# Side-chain substitutions at a nanobody interface with a cofactor biosynthesis protein

A largely helical surface that mixes small hydrophobic side chains with polar and charged ones poses a double problem: a binder must cover the nonpolar patches while supplying partners for the polar groups it removes from water. The site considered here, on a dinitrogenase iron-molybdenum cofactor biosynthesis protein from Bacteroidales, was of this kind, and the binder was a nanobody. All structures were predicted, and effects on binding were computed from their interfaces rather than measured.

Target sequence: MKVAITSSGKELTSLPDKRFGRCNYFVIYDTENDSVEVVDNPNRDHNEGAGPAAVQLIASKGAGKIITGHLGDKAATVAKRLGMEMTPLDDNQRSVEEVIQMIRQNN

Starting nanobody: QVQLQESGGGLVQAGGSLRLSCAASGSTLANASTGWYRQAPGKQREFVAISLPGRIVYAGSVKGRFTISRDNAKNTVYLQMNSLEPEDTAVYYCNVVAGTVIYWGQGTQVTVSA

Structure prediction before any mutation:
Amino acid sequence: MKVAITSSGKELTSLPDKRFGRCNYFVIYDTENDSVEVVDNPNRDHNEGAGPAAVQLIASKGAGKIITGHLGDKAATVAKRLGMEMTPLDDNQRSVEEVIQMIRQNN
Amino acid sequence: QVQLQESGGGLVQAGGSLRLSCAASGSTLANASTGWYRQAPGKQREFVAISLPGRIVYAGSVKGRFTISRDNAKNTVYLQMNSLEPEDTAVYYCNVVAGTVIYWGQGTQVTVSA
Repeated sequence: MKVAITSSGKELTSLPDKRFGRCNYFVIYDTENDSVEVVDNPNRDHNEGAGPAAVQLIASKGAGKIITGHLGDKAATVAKRLGMEMTPLDDNQRSVEEVIQMIRQNN
Repeated sequence: QVQLQESGGGLVQAGGSLRLSCAASGSTLANASTGWYRQAPGKQREFVAISLPGRIVYAGSVKGRFTISRDNAKNTVYLQMNSLEPEDTAVYYCNVVAGTVIYWGQGTQVTVSA
């Protein structure tokens, strides 16, 4: 399964981005082959409508789960209707690679 | 690179129908994610319909009334809008996800009068 994690930077040592729709990057982690793809978020500079478009983007990359600091109601609605799992981060102090390690260990 | 042009908008009375078209050039729609969004005056842009390979999702407010479809031979995505209500009045935008990029059309106005 592919998991989309919002990231503040391109590096896996970056902190997750608190925002979903206007986050800087999506990190797509594939739990089946332990691979990572870093995706620039084309919506990060737009004020409106970014959440649903971001769900559309990561779903098009095959993501079945979202891990982010905050997921707005409109984005959550689209994600739910696409059958995606949504997990908010409890603590934004873990890096993206630490989040990936937690996913790997809990498999 | 990819350009999208919406057409088919206009003025229609409540209960009427319109079919929007979104013609793509510069890339194929085959296996692409495409969608329709709308923005009413003073509101945020909201999703209407999203088409992914093997899956279609509608906003609750339009489910059963609107149908997204595509014609890969014409490289065009459609939105059939039936049983239109004044609340459907908005500028409608299509999009396409190609790789890691989202391309948006210019929008077409739909106005539904009581």

Residues are numbered sequentially along each chain, without an antibody numbering scheme. In the starting model, binder Ser33, Tyr37 and Asn95 hydrogen-bonded to target Gln56. The second complementarity-determining region (CDR2) reached target Arg81 and Leu82, while CDR3 extended to target Val39 and Pro42. Each variant was made from the best nanobody so far, termed the reference, and compared with it.

## N31G/S33A/L52V

In the reference, binder Ser33 bonded to target Gln56, binder Leu52 lay against target Ala59, Ser60 and Leu82, and binder Asn31 had no stable contact. Predicted affinity decreased when all three were replaced. Gly31 stayed uninvolved, Ala33 rested on Ser60, Val52 only grazed the target, and binder Trp104 lost its contact with target Ala53. The missing hydroxyl and the looser packing may both have contributed.

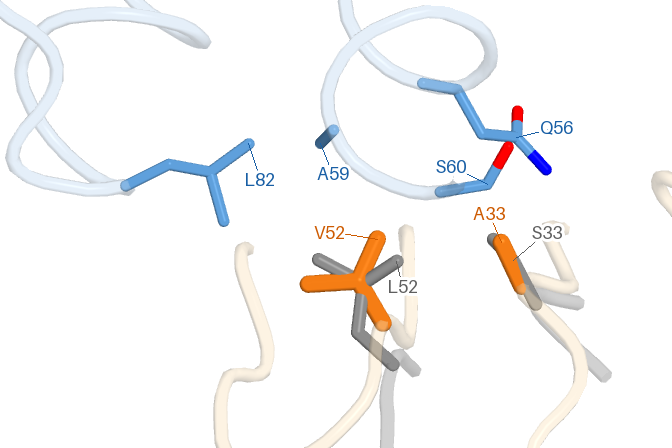
L52V and S33A beside target Gln56, Ala59, Ser60 and Leu82, with old side chains in gray, new ones in orange and target residues in blue. Each close-up shows one of several predicted models, with close polar atoms joined by dashes; the description keeps to bonds found in a majority of the models.

## S33T/I50L/N95E

All three binder positions met target Gln56, Ser33 and Asn95 through hydrogen bonds and Ile50 through packing. The variant showed a large decrease in predicted affinity. It could not be placed reliably on the target, so its contacts were unknown. Altered branching and a new negative charge around a single glutamine plausibly spoiled a close fit.

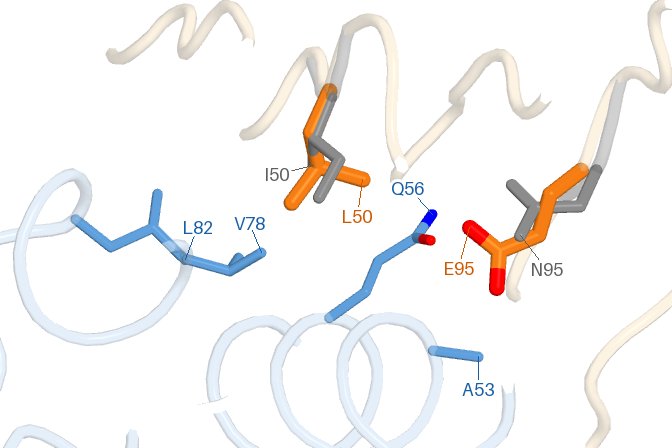
I50L and N95E, laid onto the reference pose, with target Ala53, Gln56, Val78 and Leu82.

## L52F/N95H

Rings replaced binder Leu52, which covered target Ala59, Ser60 and Leu82, and binder Asn95, a hydrogen-bond partner of target Gln56. Predicted affinity decreased sharply, and no dependable complex emerged. Histidine can form hydrogen bonds, but its size and geometry differ from those of an amide, and either ring might have crowded the helix.

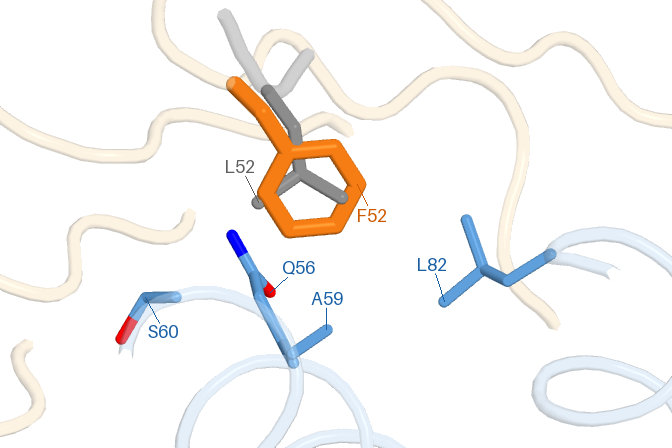
L52F with target Gln56, Ala59, Ser60 and Leu82.

## R55K/T100N

Binder Arg55 lay against target Leu82 and bonded to its backbone, while Thr100 in CDR3 touched target Val39. With these two substitutions predicted affinity increased, and the variant became the reference. Lys55 preserved both interactions with Leu82. Asn100 retained Val39 and added a hydrogen bond to target Lys61, although binder Trp104 no longer rested on target Ala53. An amide oxygen is a natural acceptor for a lysine, making the new bond a likely source of the gain, but neither substitution was tested alone.

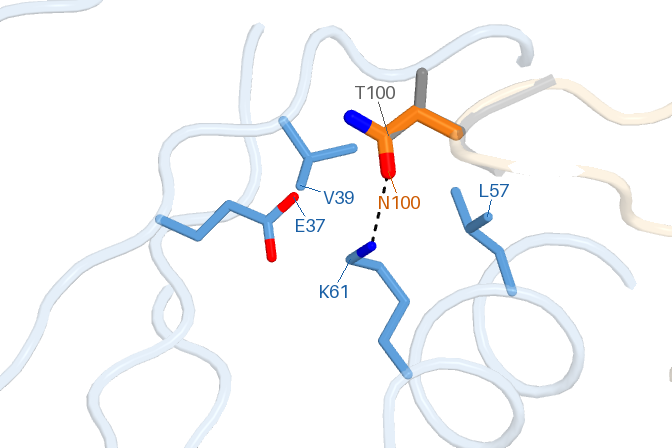
T100N with target Glu37, Val39, Leu57 and Lys61.

## S33P/K55R/V97P/G99H

Binder Ser33 and Lys55 bonded to target Gln56 and the Leu82 backbone, respectively. In CDR3, Val97 sat against target Gln56, Leu57 and Ser60, and Gly99 brushed target Leu57 and Lys61. A steep decrease in predicted affinity followed their replacement, leaving the binding orientation uncertain. Proline restricts the backbone and lacks an amide hydrogen, so two of them may have distorted the surface facing Gln56.

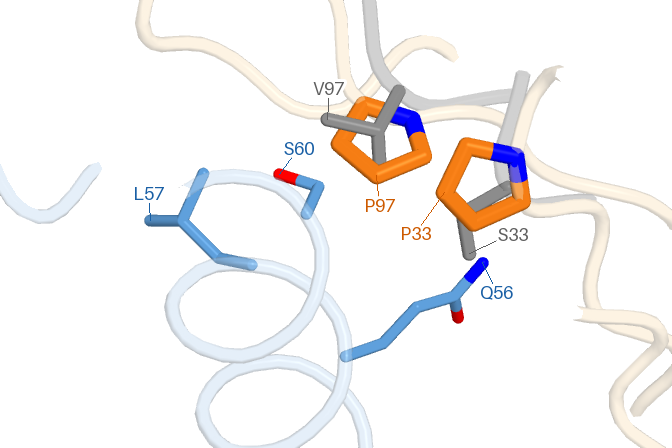
V97P and S33P with target Gln56, Leu57 and Ser60.

## L52V/A98K/N100S

Binder Leu52 contacted target Ala59, Ser60 and Leu82, binder Asn100 engaged target Val39 and Lys61, and binder Ala98 had no regular partner. Predicted affinity was essentially unchanged, and the reference was retained. Val52 made only glancing contacts and Lys98 no lasting ones, while Ser100 gave up Val39 but kept the hydrogen bond to Lys61. This suggested that some packing at positions 52 and 100 was dispensable.

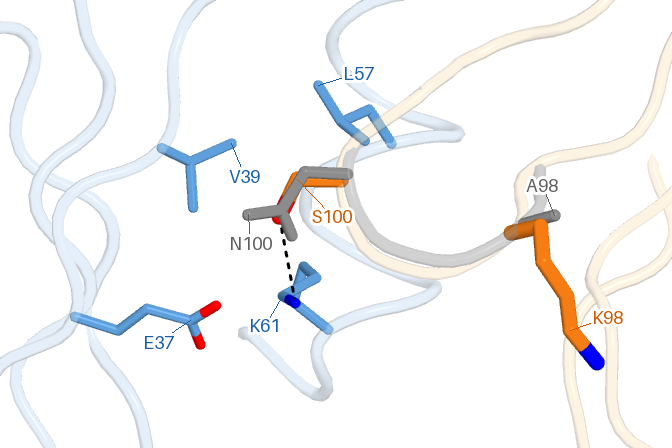
N100S and A98K with target Glu37, Val39, Leu57 and Lys61.

## V57Y/Y58D/I102N

In CDR2, Val57 rested on target Arg81 and Leu82, and Tyr58 lightly touched the same arginine. Binder Ile102 covered target Pro42 and Ala53. Predicted affinity decreased greatly, and the model gave no trustworthy arrangement of the two proteins. A polar amide is a poor match for proline and alanine, and tyrosine may have been too large at position 57, although the effects could not be separated.

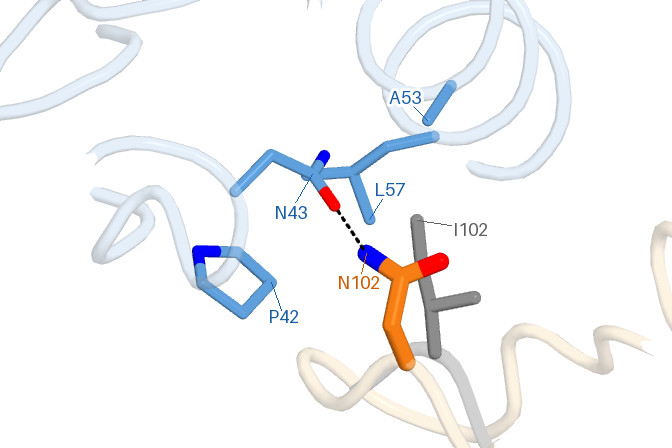
I102N with target Pro42, Asn43, Ala53 and Leu57.

## T34E/G35A/N100Q/I102V

Binder Thr34 and Gly35 lay just within reach of target Gln56. In CDR3, Asn100 met target Val39 and Lys61, and Ile102 met target Pro42 and Ala53. The combination produced a large decrease in predicted affinity, with no well-defined complex. Added charge or volume near Gln56 was one possible cause, and a poorer fit along CDR3 another.

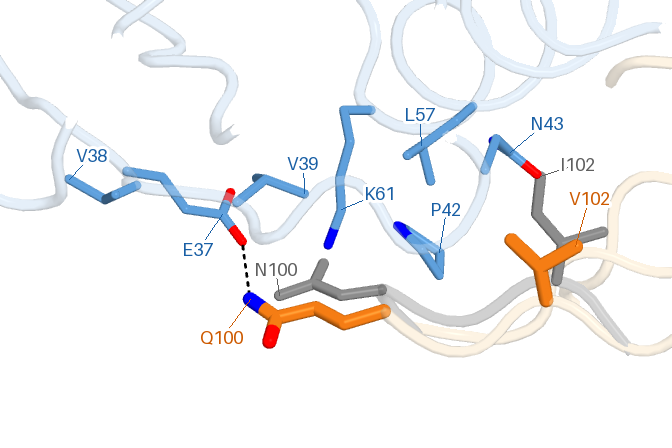
N100Q and I102V with target residues including Val39, Pro42, Leu57 and Lys61.

## I50W/L52Q/Y58I/N95L

Binder Ile50 packed against target Gln56, to which binder Asn95 was hydrogen-bonded. Elsewhere in the binder, Leu52 covered target Ala59, Ser60 and Leu82, and Tyr58 skimmed target Arg81. Predicted affinity decreased markedly, and new contacts could not be assigned. A leucine side chain cannot reproduce the bond made by Asn95, and tryptophan probably needed more room than position 50 offered.

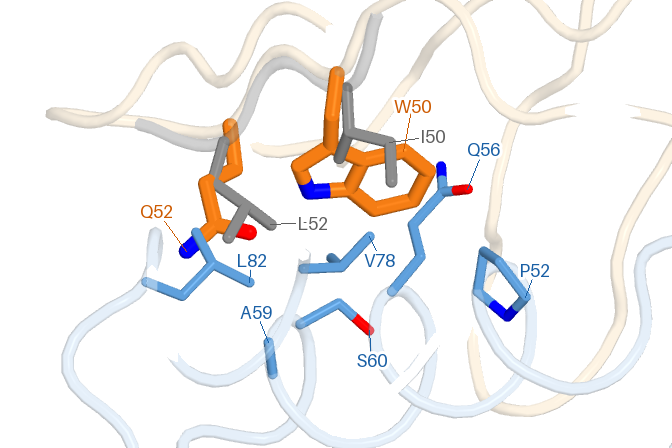
I50W and L52Q, laid onto the reference pose, with target Pro52, Gln56, Ala59, Ser60, Val78 and Leu82.

## G35S/N100S

Serine replaced both binder Gly35, in marginal contact with target Gln56, and binder Asn100, which touched target Val39 and bonded to target Lys61. The result was a pronounced decrease in predicted affinity and an unresolved binding mode. Because N100S had been tolerated within L52V/A98K/N100S, suspicion fell on G35S. Even a small side chain there may have intruded on the space around Gln56.

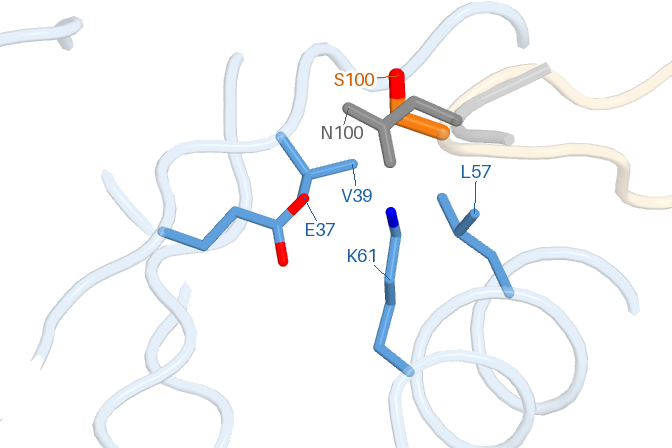
N100S with target Glu37, Val39, Leu57 and Lys61.

## G54T/K55Q/A98K/N100T

Binder Gly54 and Ala98 had no persistent contacts, whereas binder Lys55 engaged target Leu82 and binder Asn100 engaged target Val39 and Lys61. Predicted affinity decreased. Thr54 and Lys98 found no partners, and Gln55 reproduced the interactions of lysine. Thr100 kept Val39 but made no bond to Lys61, and binder Tyr37 lost a hydrogen bond to the backbone of target Ala53. These two lost bonds offered a reasonable explanation, consistent with the earlier gain from R55K/T100N.

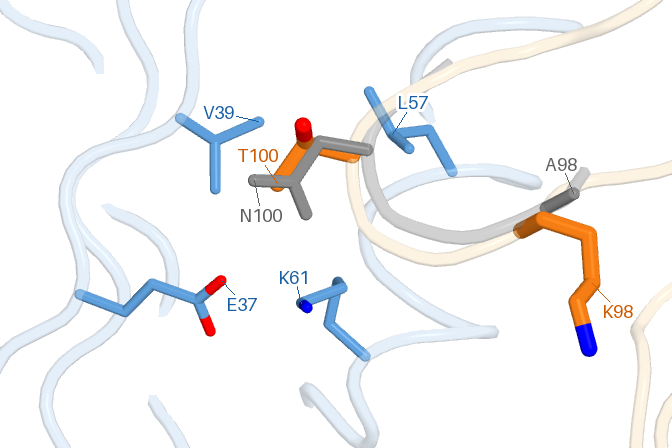
N100T and A98K with target Glu37, Val39, Leu57 and Lys61.

## S33E/Y58W

This variant enlarged binder Ser33, hydrogen-bonded to target Gln56, and binder Tyr58, at the edge of target Arg81. Predicted affinity decreased substantially, and the nanobody had no credible placement. A long, charged glutamate was probably a poor stand-in for a short hydroxyl, though a contribution from the tryptophan could not be excluded.

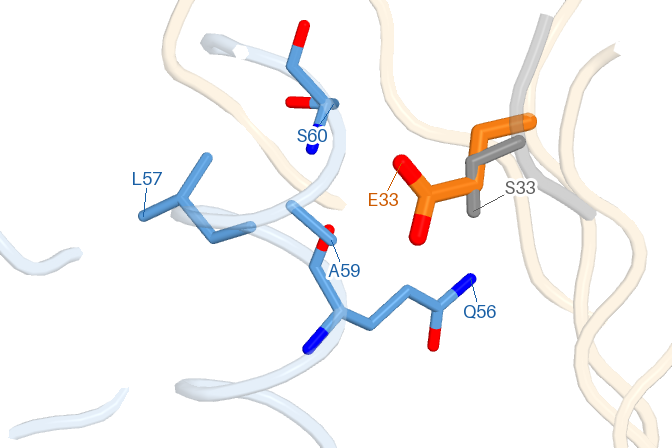
S33E with target Gln56, Leu57, Ala59 and Ser60.

## S33Y/Y58L

The same binder residues, Ser33 at target Gln56 and Tyr58 near target Arg81, became tyrosine and leucine. The decrease in predicted affinity was large. Tyr33 made no bond to Gln56, instead lying on target Ala59 and Ser60 and bonding to the Ala59 backbone, while the Leu58 backbone bonded to Arg81.

Contacts shifted elsewhere too. Binder Tyr37 moved its packing from target Ala53 to Pro52, and binder Gln44 and Leu52 lost target Glu48 and Ser60, respectively. Binder Lys55 gained a bond to the Arg81 backbone, and binder Ile102 reached target Leu57. The ring at position 33 may have displaced the nanobody, with the new contacts failing to compensate.

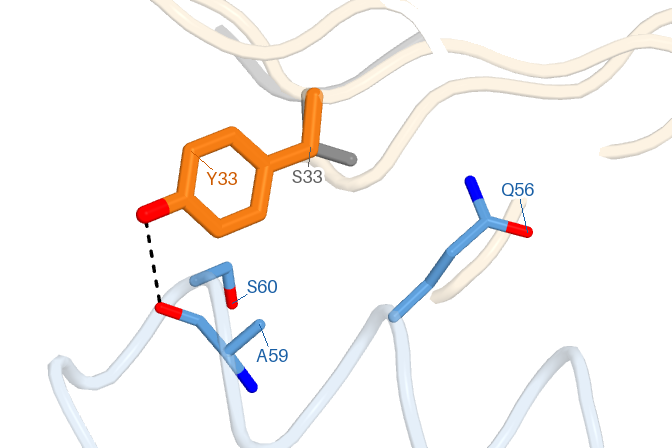
S33Y with target Gln56, Ala59 and Ser60.

## Y58F/V97D

Binder Tyr58 grazed target Arg81, and binder Val97 packed against target Gln56, Leu57 and Ser60. Substituting them decreased predicted affinity considerably. Phe58 behaved much like tyrosine, but Asp97 exchanged the packing of valine for a hydrogen bond to Ser60. Binder Tyr37 lost its hold on target Ala53, as did binder Phe47 on target Pro52. The new bond probably could not repay the cost of removing a carboxylate from water beside Leu57.

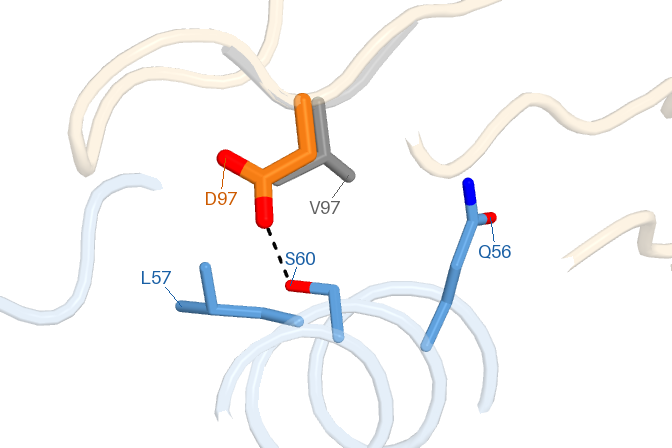
V97D with target Gln56, Leu57 and Ser60.

## L52V/P53F/I56F/V57A

All four substitutions fell in CDR2. Binder Leu52 touched target Ala59, Ser60 and Leu82, binder Val57 touched target Arg81 and Leu82, and binder Pro53 and Ile56 had no stable partners. Predicted affinity increased, making this variant the reference. Val52 retained Ala59 and Leu82, while Phe53 took over the contact with Ser60. Phe56 brushed Arg81 and Leu82, and Ala57 settled against target Val78 and Arg81. Redistributing nonpolar bulk may have fitted the loop more closely to the helices, but no single substitution could be credited.

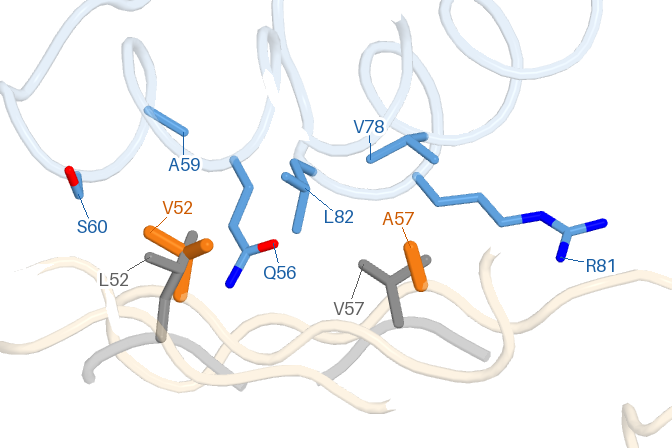
L52V and V57A with target Gln56, Ala59, Ser60, Val78, Arg81 and Leu82.

## A32L/A98R/V101A

Binder Ala32 in CDR1, like Ala98 and Val101 in CDR3, made no consistent contact with the target. An increase in predicted affinity accompanied their replacement, and all three substitutions were carried forward. The new residues also lacked steady partners, so the contacts did not explain the gain. An indirect effect on loop shape was possible.

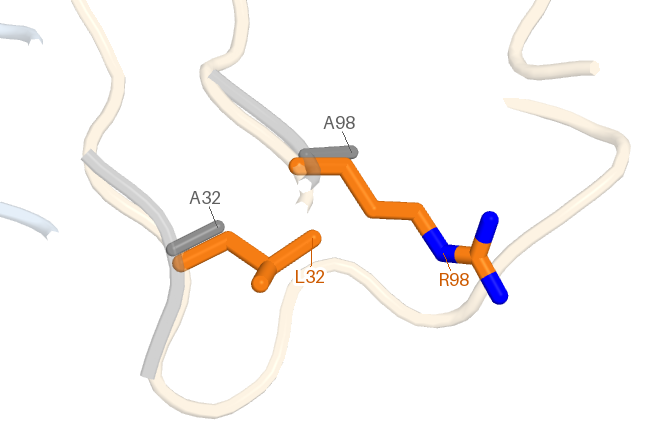
A32L and A98R, with no target residue near enough to be drawn.

## G35N/I50A/N95H

Binder Gly35 bordered target Gln56, binder Ile50 packed against target Gln56 and Val78, and binder Asn95 bonded to the same glutamine. Predicted affinity decreased strongly, and no reliable complex was obtained. Any room freed at position 50 apparently did not make up for larger residues at 35 and 95, and the truncation may itself have removed useful packing.

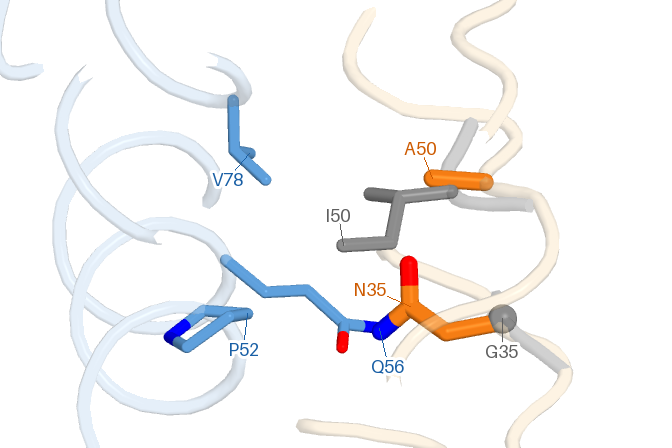
I50A and G35N, laid onto the reference pose, with target Pro52, Gln56 and Val78.

## The final design and the preferences of the site

The best design combined R55K/T100N, L52V/P53F/I56F/V57A and A32L/A98R/V101A. Its predicted affinity was far higher than that of the starting nanobody, and its interface was modelled with confidence.

Final nanobody: QVQLQESGGGLVQAGGSLRLSCAASGSTLANLSTGWYRQAPGKQREFVAISVFGKFAYAGSVKGRFTISRDNAKNTVYLQMNSLEPEDTAVYYCNVVRGNAIYWGQGTQVTVSA

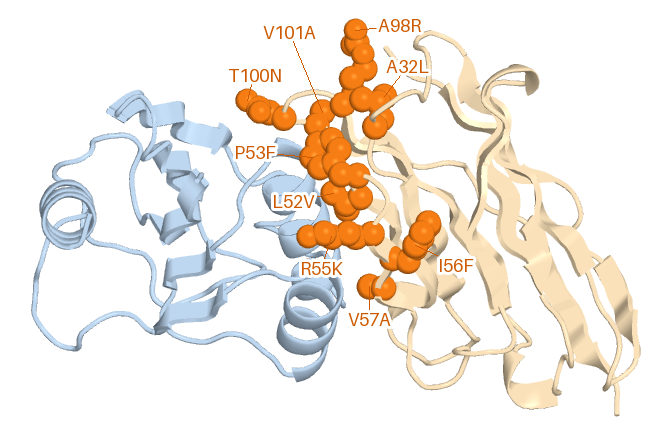
The whole final complex, with the target in pale blue, the binder in pale orange and side chains that differ from the start as orange spheres.

Above all, the predictions favored a close-fitting polar pocket for target Gln56, with hydrogen bonds from binder Ser33, Tyr37 and Asn95, aliphatic walls from Ile50 and Val97, and glycine at position 35. Every variant that altered this pocket had lower predicted affinity, although each carried several substitutions and Tyr37 was never varied.

Around the pocket, they favored nonpolar coverage: binder Phe47 on target Pro52 and Val78, binder Ile102 on target Pro42 and Ala53, and a CDR2 combining small Val52 and Ala57 near target Leu82 with aromatic Phe53 on target Ser60. At the rim, binder Gln44 rested on target Glu48, binder Lys55 on target Leu82, and the backbone of binder Tyr58 bonded to target Arg81. Position 100 appeared best served by a side chain that hydrogen-bonded to target Lys61, as asparagine and, in one variant, serine did. The models thus left room to reshape CDR2 and the periphery, while arguing against added bulk, negative charge or proline around target Gln56.